Mutating a minibinder against bacterial methylglyoxal synthase

The target is bacterial methylglyoxal synthase, possibly a single domain of it: MKQHKVIALVAHDNRKRDLIEWVSWNHALLAQHSLVCTGTTGRLVEEALARKAGETKGPKPPAPPIRKLKSGPLGGDQQLGALIAEGHIDIVIFFWDPMEPQPHDVDVKALLRIAVVYNIPMACSRSSADFLISSPLLNKVYEPALTDYSGYIKRKVEGD

The starting binder is: GRKEQAEALIEVFWADIKEDPEDFDSYYYWAYLVARSGKPSSPLLREFVRLLKRAFRKGKGKLSPSYREFYEMIIELFEKGDFERFLALLR

A model of the two together, with the target as the first chain:
Amino acid sequence: MKQHKVIALVAHDNRKRDLIEWVSWNHALLAQHSLVCTGTTGRLVEEALARKAGETKGPKPPAPPIRKLKSGPLGGDQQLGALIAEGHIDIVIFFWDPMEPQPHDVDVKALLRIAVVYNIPMACSRSSADFLISSPLLNKVYEPALTDYSGYIKRKVEGD
Amino acid sequence: GRKEQAEALIEVFWADIKEDPEDFDSYYYWAYLVARSGKPSSPLLREFVRLLKRAFRKGKGKLSPSYREFYEMIIELFEKGDFERFLALLR
């Protein structure tokens, strides 16, 4: 991944307020990167960052680029999964709701599997997100090592 | 490399489909990764479509209207082998 990261920001409906608070608190760090958001989350994030830039004393960083994924029959969740599989996402911040079934959102299990297979950082809680973005690696070139799955593939092809 | 990762994911999502035939997300990710590979065999495609049709008939009541439309489209496009149209919808 390049020094400039592409960071996906995703939240289930009941977690969106928490994500927006987290974004506002970390606005200076996030402004150094590009953001990818699903649906309404993208508008809320954009508004929160603009508000924090207006409130900040001293030099104001330019607003980060924000890609808002489409809503509609395909939903932003499917687009996000495809972007991760294609290597267009460097970091995933996903505030999921552990207390509610997911009527319309990306399956957390499938997204986690893809992130692990491609070895991209993923945070599913505020504390994990805080640790992730505080890393010295956030603003450095970092090439994730890929696990060798050739043994798994060979057993599946040759096995029953 | 990224191709090996995609191959491993195809295999593990296929295994998930076999273990839980009503896990719609596994059908989507398998379909996406296979369409990107451009090389699915006809018997494998027929089995995929058969399994997804069965799962859809049983489980569509639990899907939102947009997800029902989405999986109907996957069934149609994979029956016809129109992977390019499927991938274009995700861009």

Every structure and binding effect here is computed, and none is measured.

Round 1 makes E11I+Y28S+L33F in the binder. E11 lies against target Y152 and K156, Y28 hydrogen-bonds to the backbone of target Q78, and L33 grazes target A85. Set against the starting design, the variant shows superior predicted binding and becomes the incumbent. I11 adds target I153, S28 hydrogen-bonds to Q78, and F33 reaches target A85, I114 and Y118. Fuller burial of nonpolar surface is a likely reason, though the three mutations share the credit.

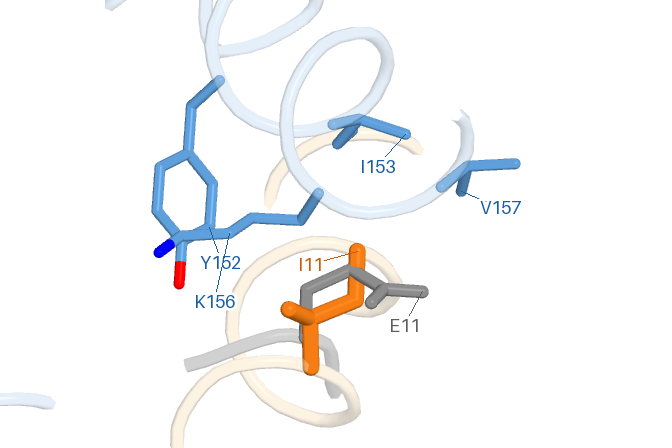
E11I beside target Y152, I153 and K156, with the old side chain gray, the new one orange and target residues blue. In every panel, a dashed line is a polar contact in that particular model; the discussion ignores those that don't recur across predictions.

Round 2 tries Q5R+Y32W+L44R. In the binder's first helix, Q5 touches target V117, Y118, L146 and Y149 and bonds to the T147 backbone. Binder Y32 meets target A82 and A85 and hydrogen-bonds to E86, while L44 has no stable contact. Calculations indicate that the set strongly disfavors complex formation. R5 keeps the same partners and R44 stays off the interface, but W32 shifts to target Q78 and Q79. Binder F13, F33 and F70 each lose a contact, so the bulky indole may be disturbing the fit.

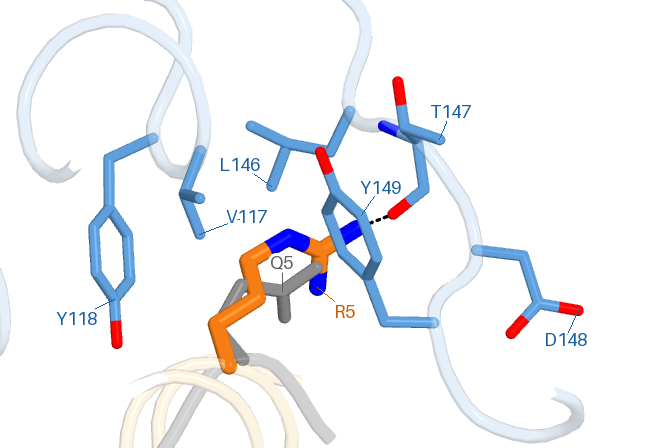
Q5R among target V117, Y118, L146, T147 and Y149.

Round 3 tests V12K+S66Y+F70M. Binder V12 rests on target R113, and in the fourth helix S66 touches target P73 while F70 covers P73, L74 and Q78. With these mutations, binding should weaken. M70 keeps its partners, Y66 trades P73 for target G72, and K12 puts a positive charge beside R113. Repulsion there is a plausible contributor.

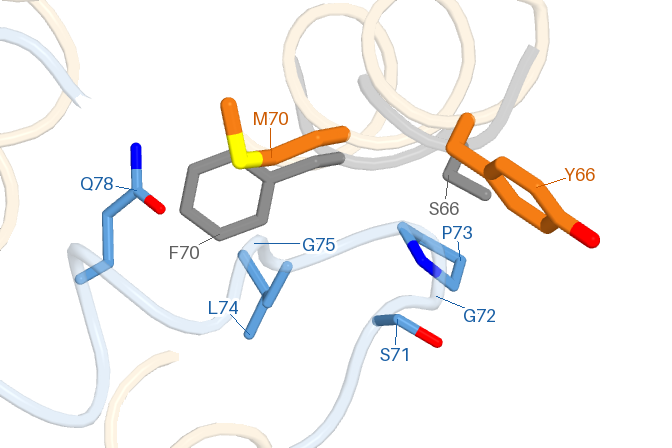
S66Y and F70M near target G72, P73, L74 and Q78.

Round 4 introduces A6V+F70L+L89F. Binder A6 brushes target Y118, F70 covers target P73, L74 and Q78, and L89 touches target L74. The variant's predicted binding is about the same as the incumbent's, and it is not adopted. V6 remains marginal, L70 only skims Q78, and F89 moves to target K70. A new hydrogen bond from binder Y29 to target D77 may help offset the lost packing.

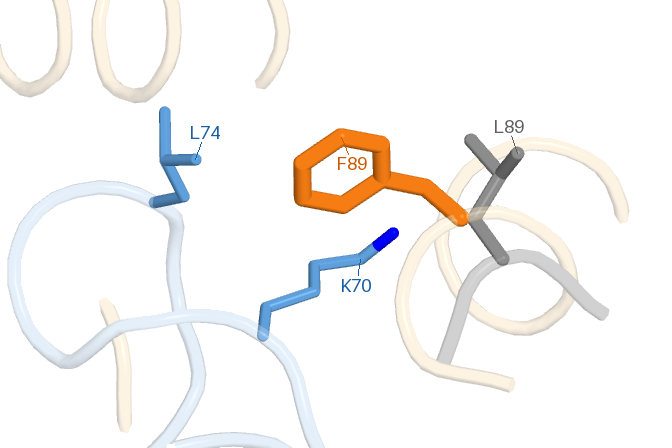
L89F near target K70 and L74.

Round 5 applies L9A+D25E+R36Y. Binder L9 nestles among target R113, V117 and Y118, D25 sits by the like-charged target D107, and R36 leans on target E86. Calculations indicate that the combination disfavors the complex. Y36 still meets E86, but A9 has no lasting contact, and E25, although bonded to target Q78, now lies near both D77 and D107. An emptied hydrophobic site and added repulsion could each contribute.

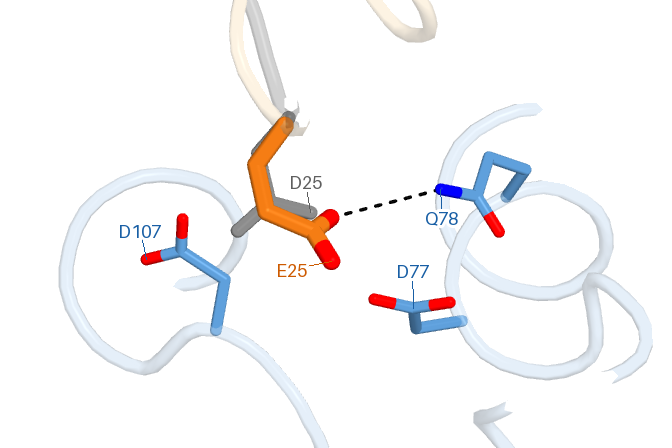
D25E near target D77, Q78 and D107.

Round 6 makes V12I+R36K+E69R. Binder V12 touches target R113, R36 touches target E86, and E69 only grazes target P73. When these are applied, binding should persist essentially unchanged, so the incumbent stays. I12 keeps R113, K36 forms a salt bridge with E86, and R69 has no stable partner. The two swaps at contact positions are conservative, which probably explains the tie.

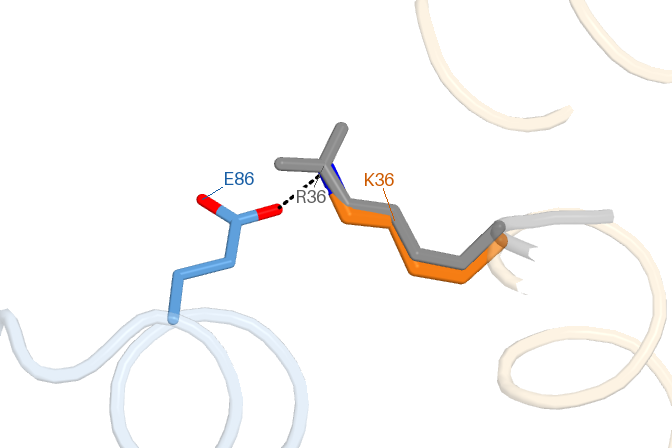
R36K beside target E86.

Round 7 tries E7L+E69M+F70Q. Binder E7 lies against target I153, E69 is at the fringe of target P73, and F70 covers target P73, L74 and Q78. Set against the incumbent, the variant has far inferior predicted binding. L7 retains I153, but neither M69 nor Q70 holds a contact, and binder F13 loses target R113. Leucine at 70 also shed contacts in round 4 without an overall penalty, so glutamine's polarity may matter more than lost packing alone.

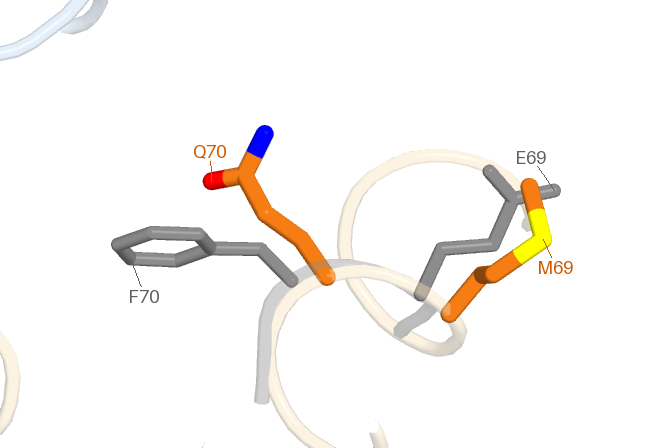
F70Q and E69M, with the old binder laid onto the new pose and no target residue close enough to draw.

Round 8 tests Y29F+L44R+Y67R. In the binder's second helix, Y29 bonds to the backbone of target D77 and touches Q78, A110 and I114. Binder L44 is off the interface, and Y67 touches target G75. Calculations indicate that the set favors complex formation, and it becomes the incumbent, carrying the round 1 mutations with it. F29 fits against the same four residues without the hydroxyl, and R44 still makes no stable contact. R67 lies along target P73 and hydrogen-bonds to Q78 and the G72 and P73 backbone. Arginine's several donors probably suit those carbonyls, though its effect is not isolated.

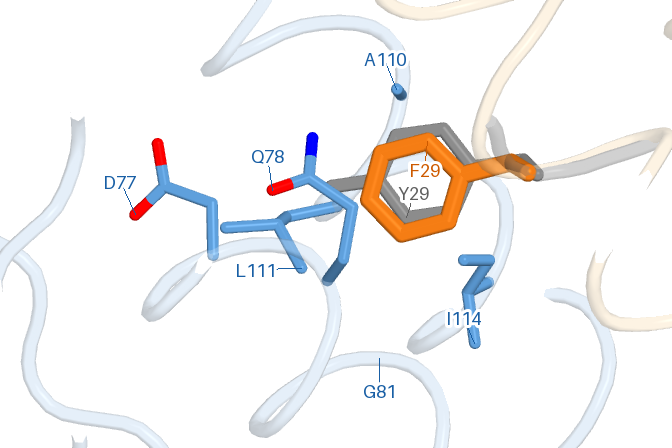
Y29F among target D77, Q78, A110 and I114.

Round 9 introduces A6V+S66Y+R91Q. Binder A6 brushes target Y118, S66 touches target P73 and L74, and the backbone of R91 bonds to target Q79. With these mutations, binding should weaken sharply. V6 and Q91 make only glancing contacts, Y66 keeps just L74, and binder R67 loses both backbone bonds. As in round 3, tyrosine at 66 gives up P73, suggesting that it is too large for this spot.

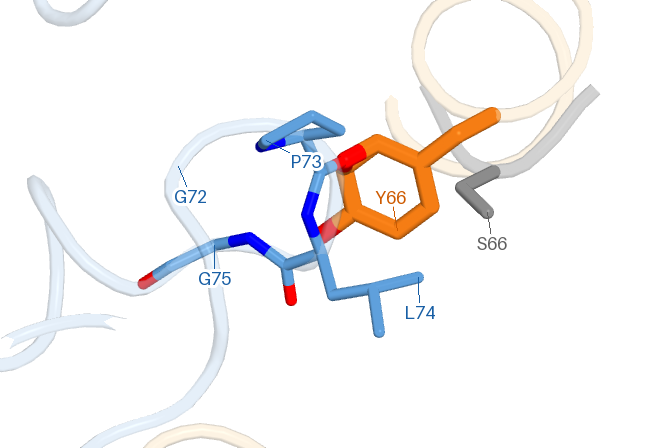
S66Y near target G72, P73, L74 and G75.

Round 10 applies D23E+D25T+L90V. Binder D23 and D25 both touch target V106, and D25 also bonds to target Q78 and the D107 backbone, close to D107's negative charge. Binder L90 meets target Q78 and Q79. The variant's predicted binding is indistinguishable from the incumbent's, so it is set aside. E23 and T25 retain V106, while V90 hardly reaches the target. Relief of repulsion may balance the lost contacts, which include the bond from binder R67 to target G72.

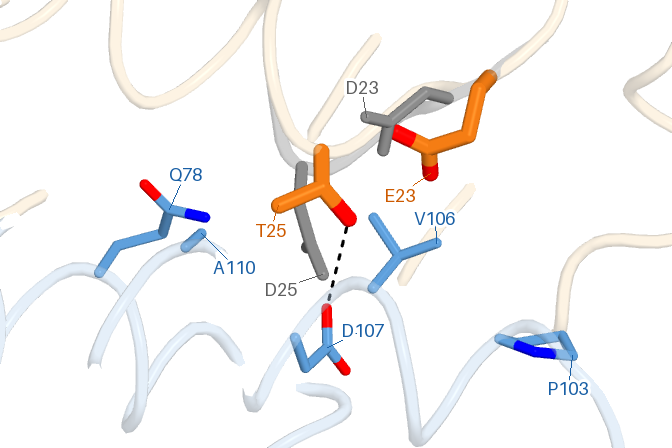
D25T and D23E near target Q78, V106 and D107.

Round 11 makes A6V+D16H+S28D. Binder A6 grazes target Y118, D16 forms a salt bridge with target R113, and S28 hydrogen-bonds to target Q78. Calculations indicate that the set strongly disfavors the complex. V6 is again marginal, H16 loses the salt bridge, and D28 gives up the hydrogen bond while bringing negative charge near target D77. Since A6V was part of a neutral set in round 4, the two charge changes are the likelier causes.

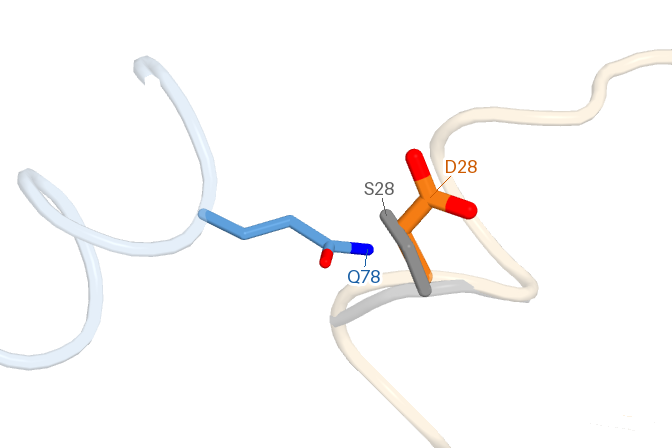
S28D beside target Q78.

Round 12 tries D16E+Y32M+L90Y. Binder D16 pairs with target R113, Y32 touches target A82 and bonds to E86, and L90 meets target Q78 and Q79. When these are applied, binding should stay about the same, and the incumbent remains. E16 forms salt bridges to target K109 and R113, and Y90 spreads over target K70, G75 and Q79 and bonds to the L74 backbone. These gains may compensate for M32, which leaves E86 for Q78 and Q79.

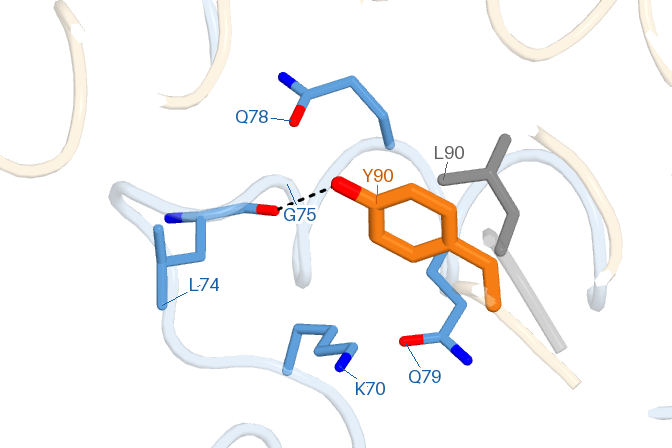
L90Y near target K70, L74, G75 and Q79.

Round 13 tests R2H+Y32I+R67L. Binder R2 bonds to the backbone of target I84 and A85 and rests on Y118. Binder Y32 bonds to target E86, and R67 to target G72, P73 and Q78. Compared with the incumbent, the variant has inferior predicted binding. H2 touches target Y118 and L146, I32 touches Q78 and A82, and L67 keeps only P73. All three positions lose their hydrogen bonds, which probably accounts for the decline.

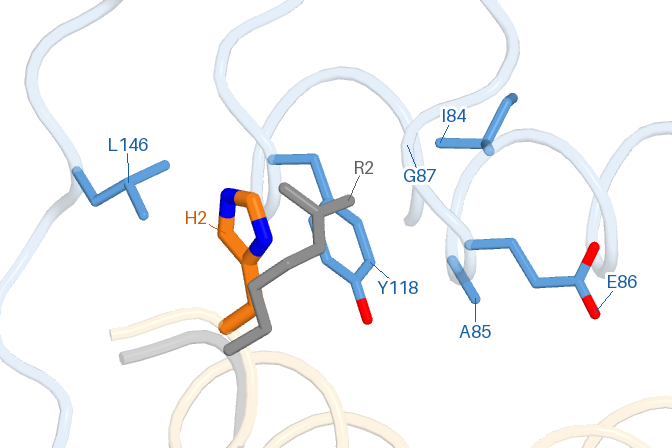
R2H near target I84, A85, Y118 and L146.

Round 14 introduces L9M+F29L+R67Y. Binder L9 contacts target R113, I114, V117 and Y118, F29 contacts target D77, Q78, A110 and I114, and R67 bonds to target G72, P73 and Q78. Calculations indicate that the combination strongly disfavors complex formation. M9 loses Y118, L29 makes only faint contacts, and Y67 still touches P73 but keeps only the hydrogen bond to G72. Looser packing around I114 and fewer polar anchors are both plausible causes.

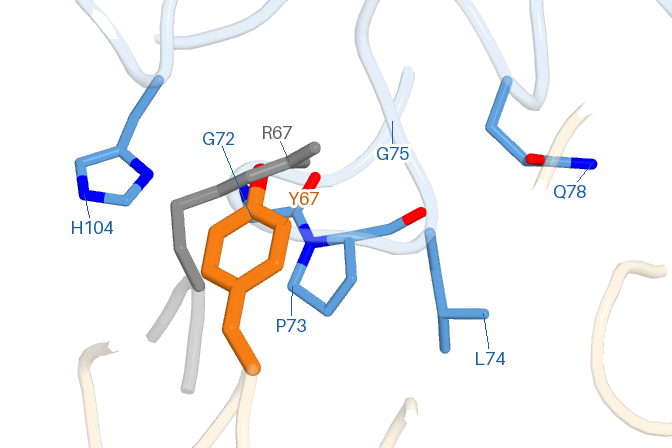
R67Y near target G72, P73 and Q78.

Round 15 applies R2L+F33H+F70Y. Binder R2 bonds to the backbone of target I84 and A85, F33 lies against target A85, I114 and Y118, and F70 meets target G75 and Q78. With these mutations, binding should weaken greatly. L2 touches target Y118 but cannot donate side-chain hydrogen bonds, while H33 and Y70 scarcely reach the target. The likely cost is a lost anchor together with polar groups at sites that suit phenylalanine.

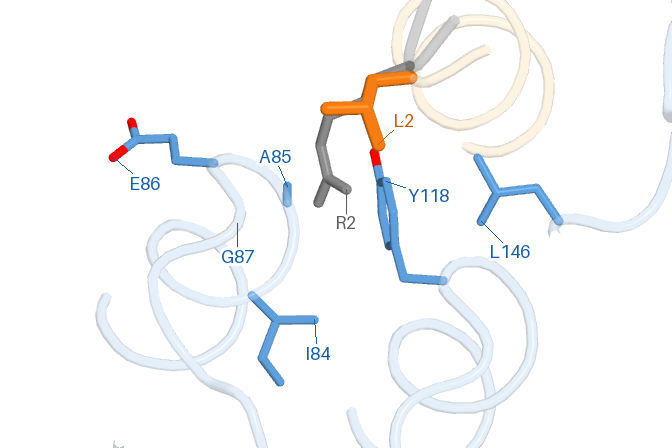
R2L near target I84, A85 and Y118.

The best design is the round 8 incumbent, carrying E11I+Y28S+Y29F+L33F+L44R+Y67R. Its modelled interface is confident, and its predicted binding is far better than the starting design's: GRKEQAEALIIVFWADIKEDPEDFDSYSFWAYFVARSGKPSSPRLREFVRLLKRAFRKGKGKLSPSRREFYEMIIELFEKGDFERFLALLR

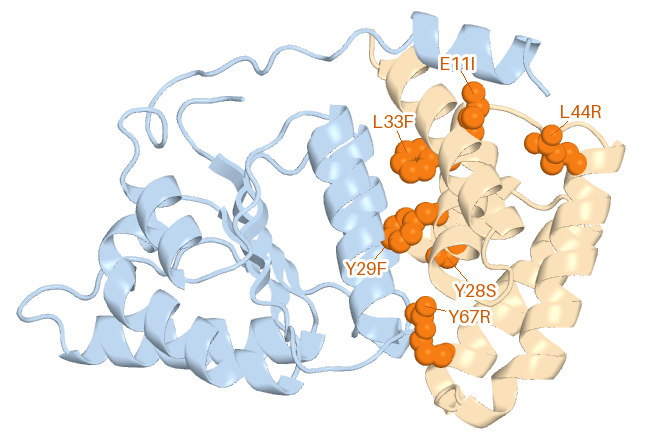
The whole final complex, with the target pale blue, the binder pale orange and side chains that differ from the start as orange spheres.

Because mutations always came in sets, the preferences at single positions are inferences. The predictions favor a hydrophobic core of binder L9, F13, F29 and F33 over target A110, I114, V117 and Y118, with binder I11 covering target Y152 and I153 and a nonpolar residue at binder position 70 near target Q78.

Around that core, they favor arginines at binder positions 2 and 67, bonding to the target backbone at I84 and A85 and at G72 and P73. They also favor aspartate or glutamate at binder position 16 for target R113, a small neutral hydrogen-bonding residue at 28 for target Q78, and arginine or lysine at 36 for target E86. Binder positions 23 and 90 appear more tolerant.

The predictions argue against shrinking binder residues 9 or 29, putting polar groups at 33 or 70, and placing tryptophan at 32 or tyrosine at 66. They also discourage adding positive charge beside target R113 or negative charge beside target D77.